Side-chain requirements for a nanobody against a CdiI domain

A largely nonpolar protein surface poses a problem of fit: a binder must cover its hydrophobic side chains without crowding them or burying polar groups unpaired. The site studied here, on a CdiI C-terminal domain-containing protein from Actinomycetes, spreads aromatic and aliphatic residues across helices and strands, with polar groups among them. All structures and binding changes described are computational predictions, not experimental observations.

Target sequence: MDLSYWSIEEYERSWRDSLQVIFEGEERDSCLVASITDPEVSNFIFCWPLYRRGGDVIIQNSIIFLDELERGFNPLEPWSSVRPRLTVDEDGNSISEWRTSASAVRVFLGGC

Starting nanobody sequence: QVQLQESGGGLVQAGGSLRLSCAASRSLSSFPMMNWYRQPPGMQRELVATILGESLTIYADSVKGRFTISRDRARNTVYLQMNSLKPEDTGVYYCNANEPNYERPVWYDYWGQGTQVTVSS

Here is the predicted structure of the unmutated complex.
């Protein structure tokens, strides 16, 4: 991850906030910022979208392109920039994704 | 490029313990998320444990309370402590990390070679 814009502490704070968002509903989406640089010198934010579907949390590798956002990127609410889940990309290739449980994430957050 | 190298697998009886290690060829500060997967015989790989940053840990329900993921940044190593092992835990265990590349931009996906864990009854 890039540390020229956010500190490790800022990443970890953002991750906890983004994980908490998936508990606002059983079909709630969020994302973890994996690597961010200054938006004035970079058009890319690397993220892990989180898609809650009942008791499951599905995770993907993704890239947010800042010039494709209608309202700009809000670093305090990165989940506002997450796109709907896709399992196949525009070229017909499967998108890799991983699965964990909402209960596992809730146990971790409860330790705050 | 990064090399990930697992070690610590072997044959163990049910109820036993093993500690897997994953040594990285570069500083772990480049990898905010590190994962352990396993591939049981005749099945697809499945996520076992995730460590995000220093202390954010998430486990598959099937291993929760028995397995512990941790990292040692000084040794560039991620560990999986496996206690109360069951025959169902048999499989090849893989270390995994993902790295962003800003030039293309793409995600790079790194996997170790795997280490065999066999749990006999």
């Amino acid at each position: 991850m890039d540390l020229s814009y956010w500190s490790i502490e800022e990443y970890e704070r953002s991750w906890r906030d983004s994980l908490q968002v998936i508990f606002e509903g059983e079909e709630r989406d969020s994302c973890l910022v994996a690597s961010i640089t200054d938006p004035e010198v970079s058009n890319f934010i690397f993220c892990w979208p989180l898609y809650r579907r009942g008791g499951d949390v599905i995770i993907q590798n993704s890239i947010i392109f800042l010039d494709e956002l209608e309202r700009g990127f809000n670093p305090l609410e990165p989940w506002s920039s997450v796109r709907p889940r896709l399992t196949v990309d525009e070229d017909g290739n499967s998108i890799s994704e991983w699965r964990t449980s909402a209960s596992a994430v809730r146990v971790f957050l409860g330790g705050c | 490029q990064v090399q990930l190298q697992e070690s610590g697998g072997g044959l163990v009886q049910a109820g036993g313990s093993l500690r897997l290690s994953c040594a990285a060829s570069r500083s772990l500060s480049s990898f905010p998320m590190m994962n352990w997967y396993r591939q049981p015989p005749g099945m697809q790989r499945e996520l076992v444990a995730t460590i995000l940053g220093e202390s954010l840990t998430i486990y598959a329900d099937s291993v929760k309370g028995r397995f512990t993921i941790s990292r040692d940044r000084a040794r560039n190593t991620v560990y999986l402590q496996m206690n109360s092992l069951k025959p169902e835990d048999t499989g090849v265990y893989y270390c995994n990390a993902n790295e962003p590349n800003y030039e293309r931009p793409v995600w790079y996906d790194y996997w170790g070679q795997g280490t065999q864990v066999t749990v006999s009854s």

Residues are numbered sequentially along each chain, not by an antibody scheme. Initially, the binder's CDR1 meets the target's N-terminus, CDR2 lies against its helices, and CDR3 covers its strands. Each design makes substitutions in the template, the best nanobody so far.

F31Y/L56Q is a probable severe impairment of binding. In the template, Phe31 of CDR1 grazes target Met1, and Leu56 of CDR2 rests against target Phe108. Both become more polar, and the variant cannot be placed reliably on the target. Losing nonpolar cover over Phe108 may contribute, but the two effects cannot be separated.

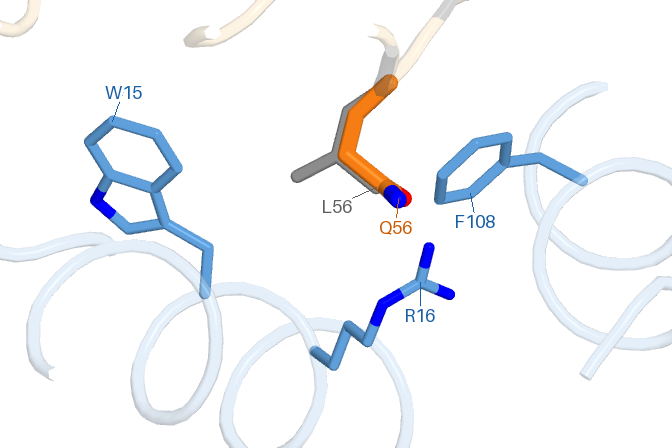
L56Q, overlaid on the template's pose near target Trp15, Arg16 and Phe108, with the old side chain gray, the new orange and target residues blue. These views use one predicted model apiece and draw its polar contacts as dashes; a bond that most other predictions lack is treated as absent in the text.

The G53F variant has lower predicted affinity than the template. Gly53 of CDR2 only brushes target Glu12 and Trp15, whereas phenylalanine reaches Met1, Ile8, Tyr11 and Trp15. However, binder Pro32 loses target Trp15, and binder Pro105 loses target Phe46. Among these neighbours, the ring seems to displace existing packing.

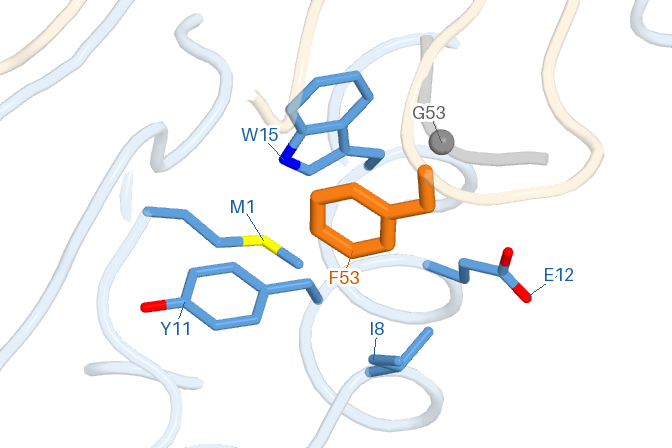
G53F beside target Met1, Ile8, Tyr11, Glu12 and Trp15.

Modelling L52F/E54T/P105A leaves binding essentially unaltered. In CDR2, Phe52 adds target Leu32 to the leucine's partners, Trp15 and Trp48, and Thr54 adds a side-chain hydrogen bond to target Glu12. In CDR3, Ala105 keeps target Phe44 but gives up Phe46, Ile63 and Phe65. Gains and losses may cancel, and the starting nanobody remains the template.

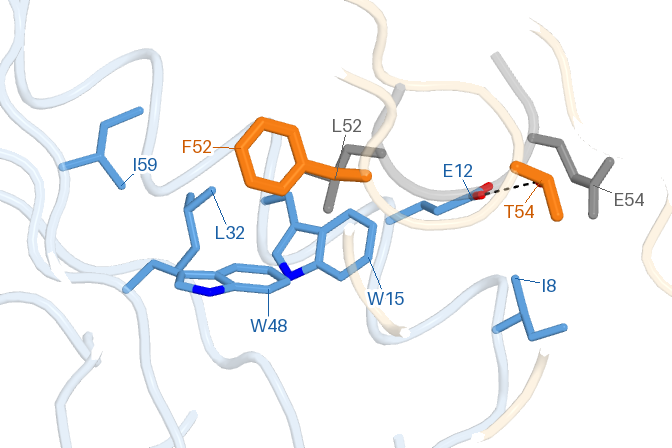
L52F and E54T among target Glu12, Trp15, Leu32 and Trp48.

Incorporating S30N/S55T/T57S is not expected to alter affinity appreciably. Binder residue 30 hydrogen-bonds to target Met1 through its backbone, which asparagine does equally well. CDR2 residues 55 and 57 remain at the margin, near target Phe108, where such conservative exchanges plausibly matter little.

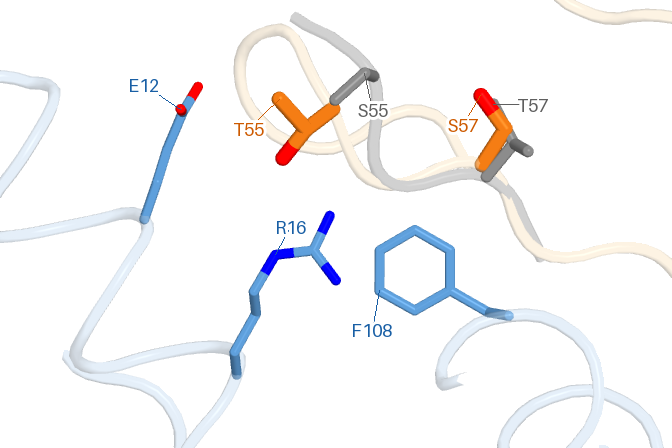
S55T and T57S near target Glu12, Arg16 and Phe108.

E54R/P105Y seems, in the model, not to matter for binding. Where Glu54 offered a backbone hydrogen bond to target Glu12, arginine adds salt bridges to Glu9 and Glu12. Tyr105 retains only target Phe44 among the proline's partners, and binder Trp107 loses target Ile63. Better charge pairing may be offset by poorer packing.

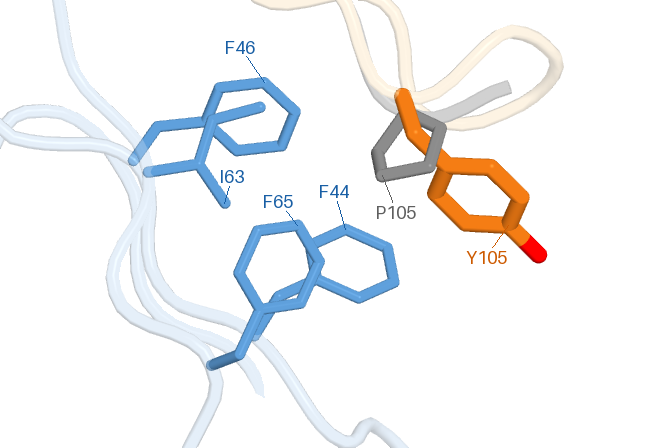
P105Y beside target Phe44, Phe46, Ile63 and Phe65.

G53L/S55R/Y102F is a probable impairment. Leu53 reaches target Met1 and Trp15, and Arg55 pairs with target Glu12, but binder Ser30 and Pro32 lose their respective holds on Met1 and Trp15. In CDR3, removing the hydroxyl of Tyr102 abolishes hydrogen bonding to target Ser35, and contact with Phe44 also lapses. Either loss could outweigh the new salt bridge.

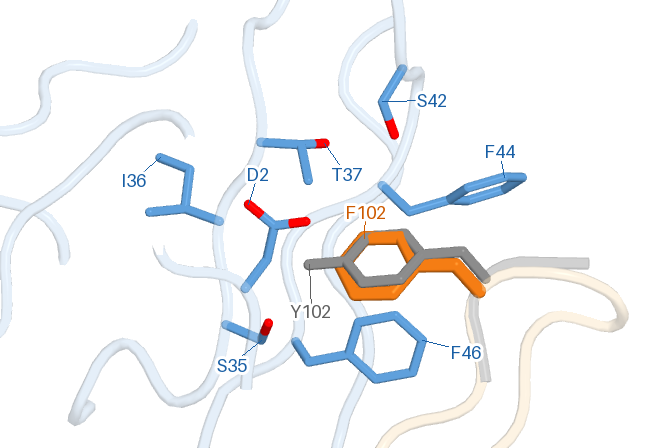
Y102F beside target Ser35, Thr37, Phe44 and Phe46.

The computed affinity of L52I/N98S/W107I falls below the template's. Binder Trp107 lies across the target's strands and hydrogen-bonds to the backbone of Ser62. Isoleucine, smaller and without a side-chain donor, forfeits that bond along with target Ala34, Cys47 and Trp48. Ile52 also loses Trp48, and a new hydrogen bond from Ser98 to target Asn61 apparently cannot compensate.

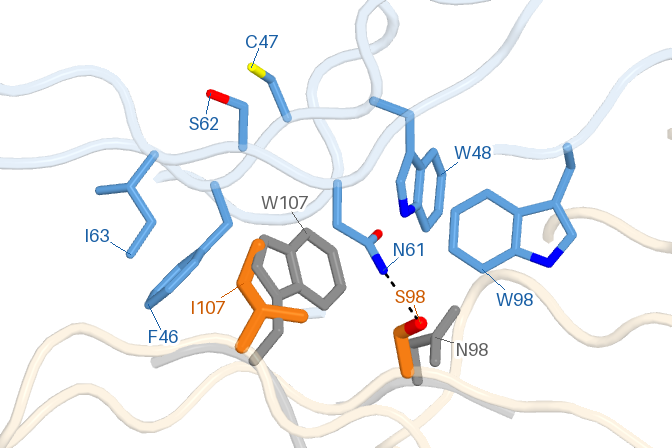
W107I and N98S among target Phe46, Trp48, Asn61, Ser62 and Trp98.

For E54T/P105A, the model returns improved binding. Thr54 keeps the backbone hydrogen bond to target Glu12, adds another through its hydroxyl and nestles against that residue, plausibly also relieving repulsion between glutamates. Ala105 holds only target Phe44, while CDR1 rearranges so that Phe31 meets target Met1 and Ile8. This pair becomes the template. Its earlier neutral result included L52F, which thus seems unhelpful in that setting.

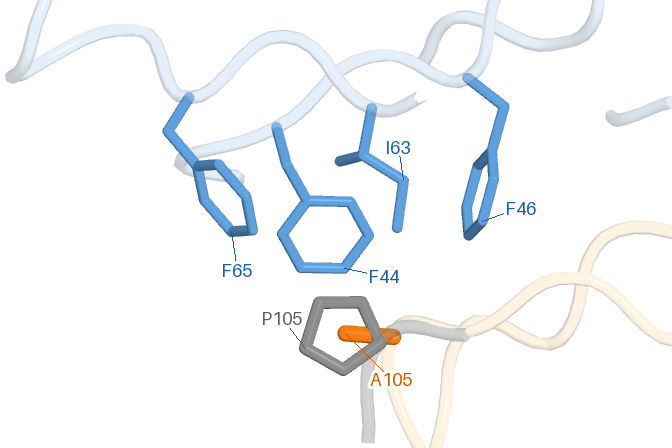
P105A beside target Phe44, Phe46, Ile63 and Phe65.

Incorporating G53F into this template is predicted to reduce affinity. The ring settles against target Met1 and Trp15, but binder Phe31 loses Met1 and Ile8, and binder Ser30 loses target Leu3. Although binder Pro32 gains contacts, the phenylalanine again appears to compete with CDR1 as that loop stands.

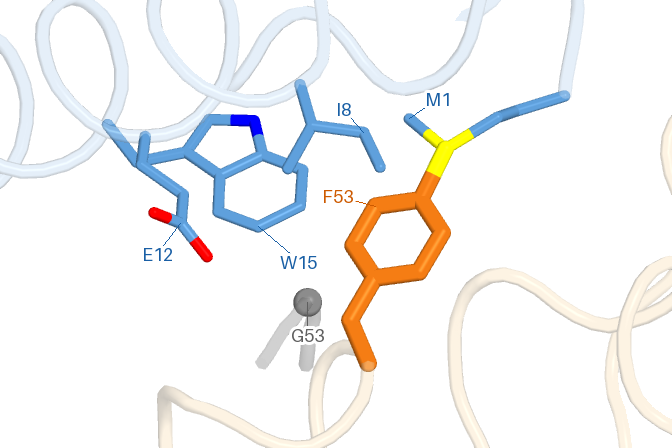
G53F near target Met1, Ile8, Glu12 and Trp15.

S30R/N98Q/A105P appears neutral for modelled binding. Arg30 stays with target Met1 and Leu3, and Gln98 moves its hydrogen bond from target Asn61 to Trp48. Proline recovers target Phe46, Ile63 and Phe65 without net benefit, suggesting that these contacts from position 105 are dispensable. The template keeps its alanine.

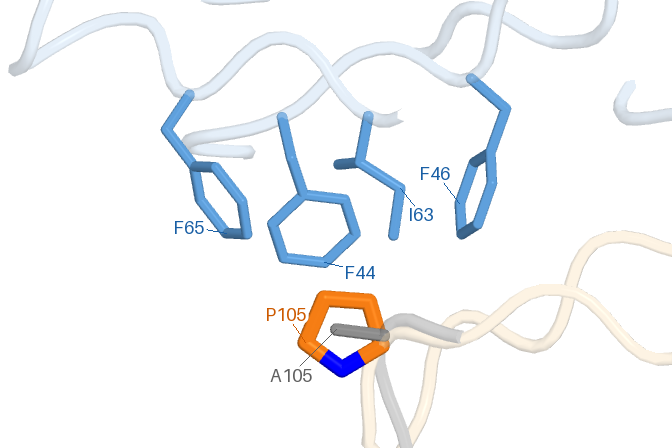
A105P beside target Phe44, Phe46, Ile63 and Phe65.

S55G is a probable improvement. Ser55 only skims target Glu12 and Phe108, and glycine adds no contact of its own. Instead the nanobody reseats: its Pro32 meets target Trp48, Met33 meets target Asn61, and framework Asn35 hydrogen-bonds to target Trp98, while Ser30 and Phe31 let go. Glycine's backbone freedom may permit this adjustment, and the substitution joins the template.

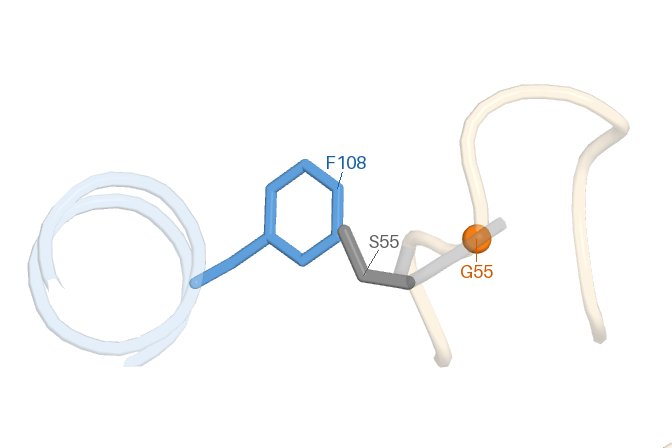
S55G near target Phe108, with the previous binder overlaid on the new pose.

Predicted affinity is much lower for L52Y/L56E/A105M. The template's Leu52, Leu56 and Ala105 contact target Trp48, Phe108 and Phe44, respectively, but the variant yields no dependable complex to compare. A carboxylate beside Phe108 could be costly, consistent with the earlier design carrying glutamine there, though neither isolates position 56.

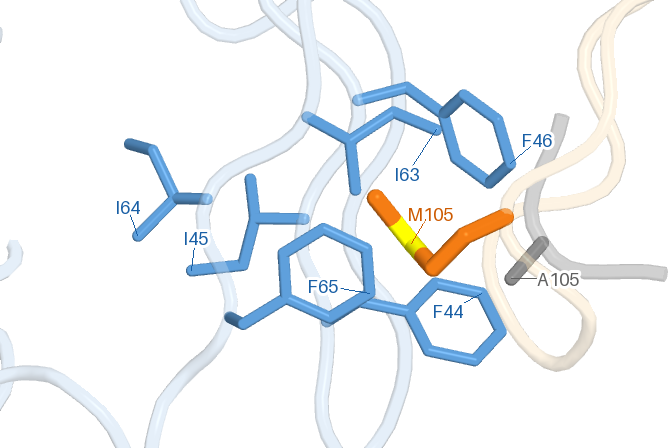
A105M, overlaid on the template's pose near target Phe44, Phe46, Ile63 and Phe65.

Modelling M33P/W107L gives greatly impaired binding. Pro33 in CDR1 preserves the methionine's partners, but Leu107 loses target Ala34, Trp48 and Ser62, including the backbone hydrogen bond. Binder Pro32 and Leu52 also leave Trp48. Uncovering this aromatic centre is a likely cause, although proline may additionally strain CDR1.

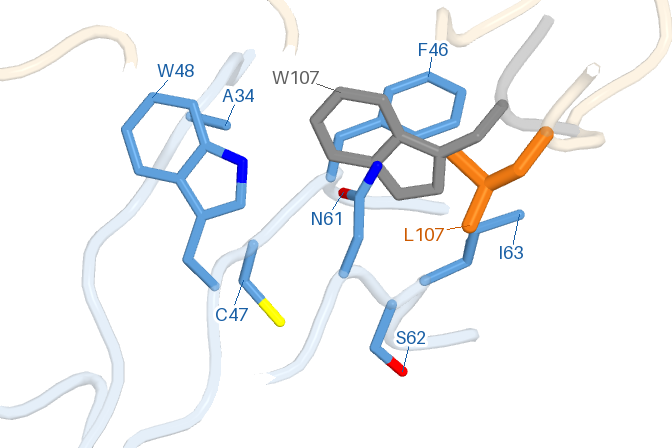
W107L among target Ala34, Phe46, Trp48, Ser62 and Ile63.

Incorporating S30G/G53A is expected to reduce affinity sharply. Binder residue 30 remains peripheral, and Ala53 gains target Met1. Further away, binder Asn35 and Thr50 lose hydrogen bonds to target Trp98, and Met33 loses target Asn61. The template's seating may be disturbed, but the local contacts do not explain so large a penalty.

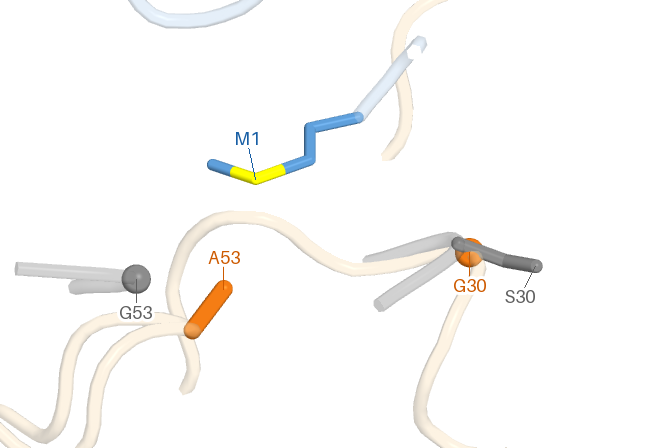
G53A and S30G near target Met1.

P32A/L52F/G53F seems to help binding in the model. Phe53 now engages target Met1, Leu3, Tyr11 and Trp15, while Phe52 extends from Trp48 to Trp15 and Phe108. Ala32 keeps target Trp48 and adds Met1, although the binder's Asn35 bond to target Trp98 lapses. Since G53F alone was unfavourable, the smaller residue 32, the neighbouring ring or the inherited Gly55 may help accommodate it. All three substitutions enter the template.

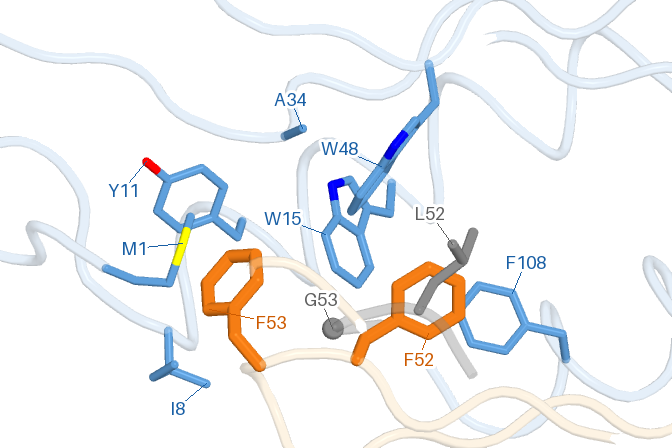
G53F and L52F among target Met1, Tyr11, Trp15, Trp48 and Phe108.

T54E/W107Y is a probable major impairment. Glu54 abandons target Ile8 and Glu12, perhaps through charge repulsion, and binder Phe52 loses target Trp15 and Phe108. Tyr107 hydrogen-bonds to the backbone of target Cys47 and Ser62 but no longer covers Ala34 or Trp48, suggesting that hydrogen bonding cannot replace the indole's breadth.

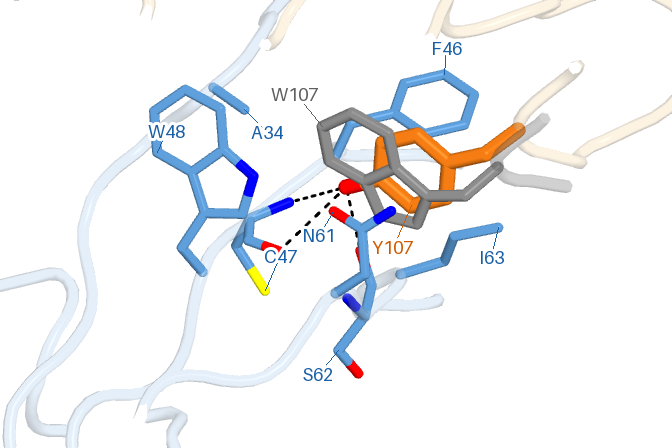
W107Y among target Ala34, Phe46, Cys47, Trp48 and Ser62.

The F53Y/Y102H variant's modelled affinity is lower than the template's. Tyr53 gains target Ile8 but leaves Tyr11 and Trp15, possibly because its hydroxyl suits that nonpolar recess poorly. His102 keeps the hydrogen bond to target Ser35 and most neighbours, exchanging Ser42 for Asp2. The contacts implicate position 53 more, without excluding the histidine.

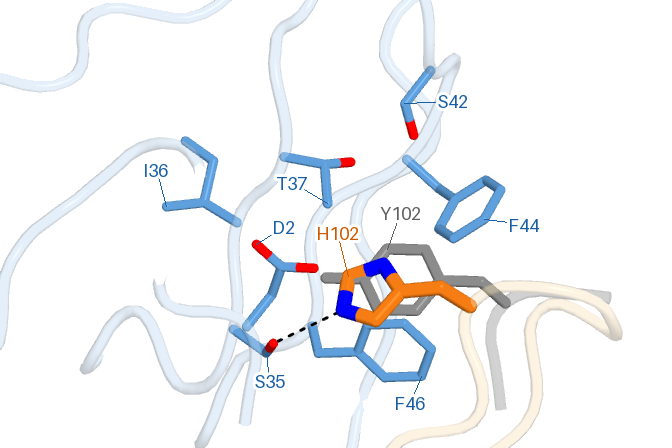
Y102H near target Asp2, Ser35, Thr37, Phe44 and Phe46.

The best design therefore carries P32A/L52F/G53F/E54T/S55G/P105A. It is predicted to bind far better than the starting nanobody, through a confidently modelled interface.

Final nanobody sequence: QVQLQESGGGLVQAGGSLRLSCAASRSLSSFAMMNWYRQPPGMQRELVATIFFTGLTIYADSVKGRFTISRDRARNTVYLQMNSLKPEDTGVYYCNANEPNYERAVWYDYWGQGTQVTVSS

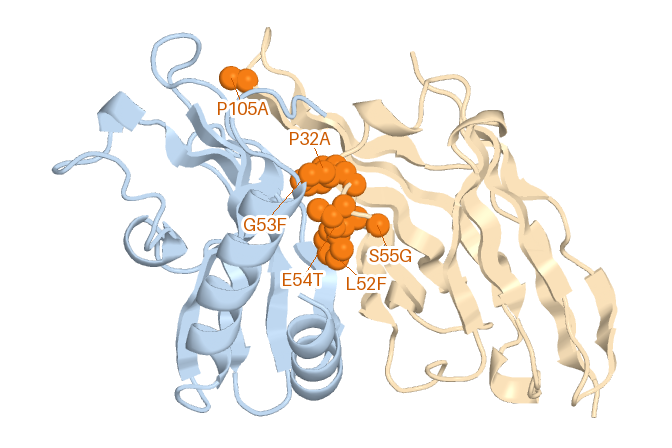
The final complex, with the target pale blue, the binder pale orange and side chains that differ from the start as orange spheres.

On the target's strands, the predictions favour keeping binder Trp107, which spans Ala34, Phe46 and Trp48 and bonds to the Ser62 backbone, and binder Tyr102, which combines aromatic packing with a hydrogen bond to Ser35. Every design replacing either fared worse, although always alongside other substitutions. Binder position 105 is more tolerant, and alanine suffices.

On the target's helices and N-terminus, the predictions favour phenylalanines at binder positions 52 and 53 around target Trp15, accompanied by Ala32 and a flexible Gly55. They also favour a small, uncharged hydroxyl side chain at 54 beside target Glu12, and leucine at 56 over target Phe108. They argue against polar replacements at 56, an acid at 54, smaller side chains at 107, and enlarging position 53 without adjusting its neighbours.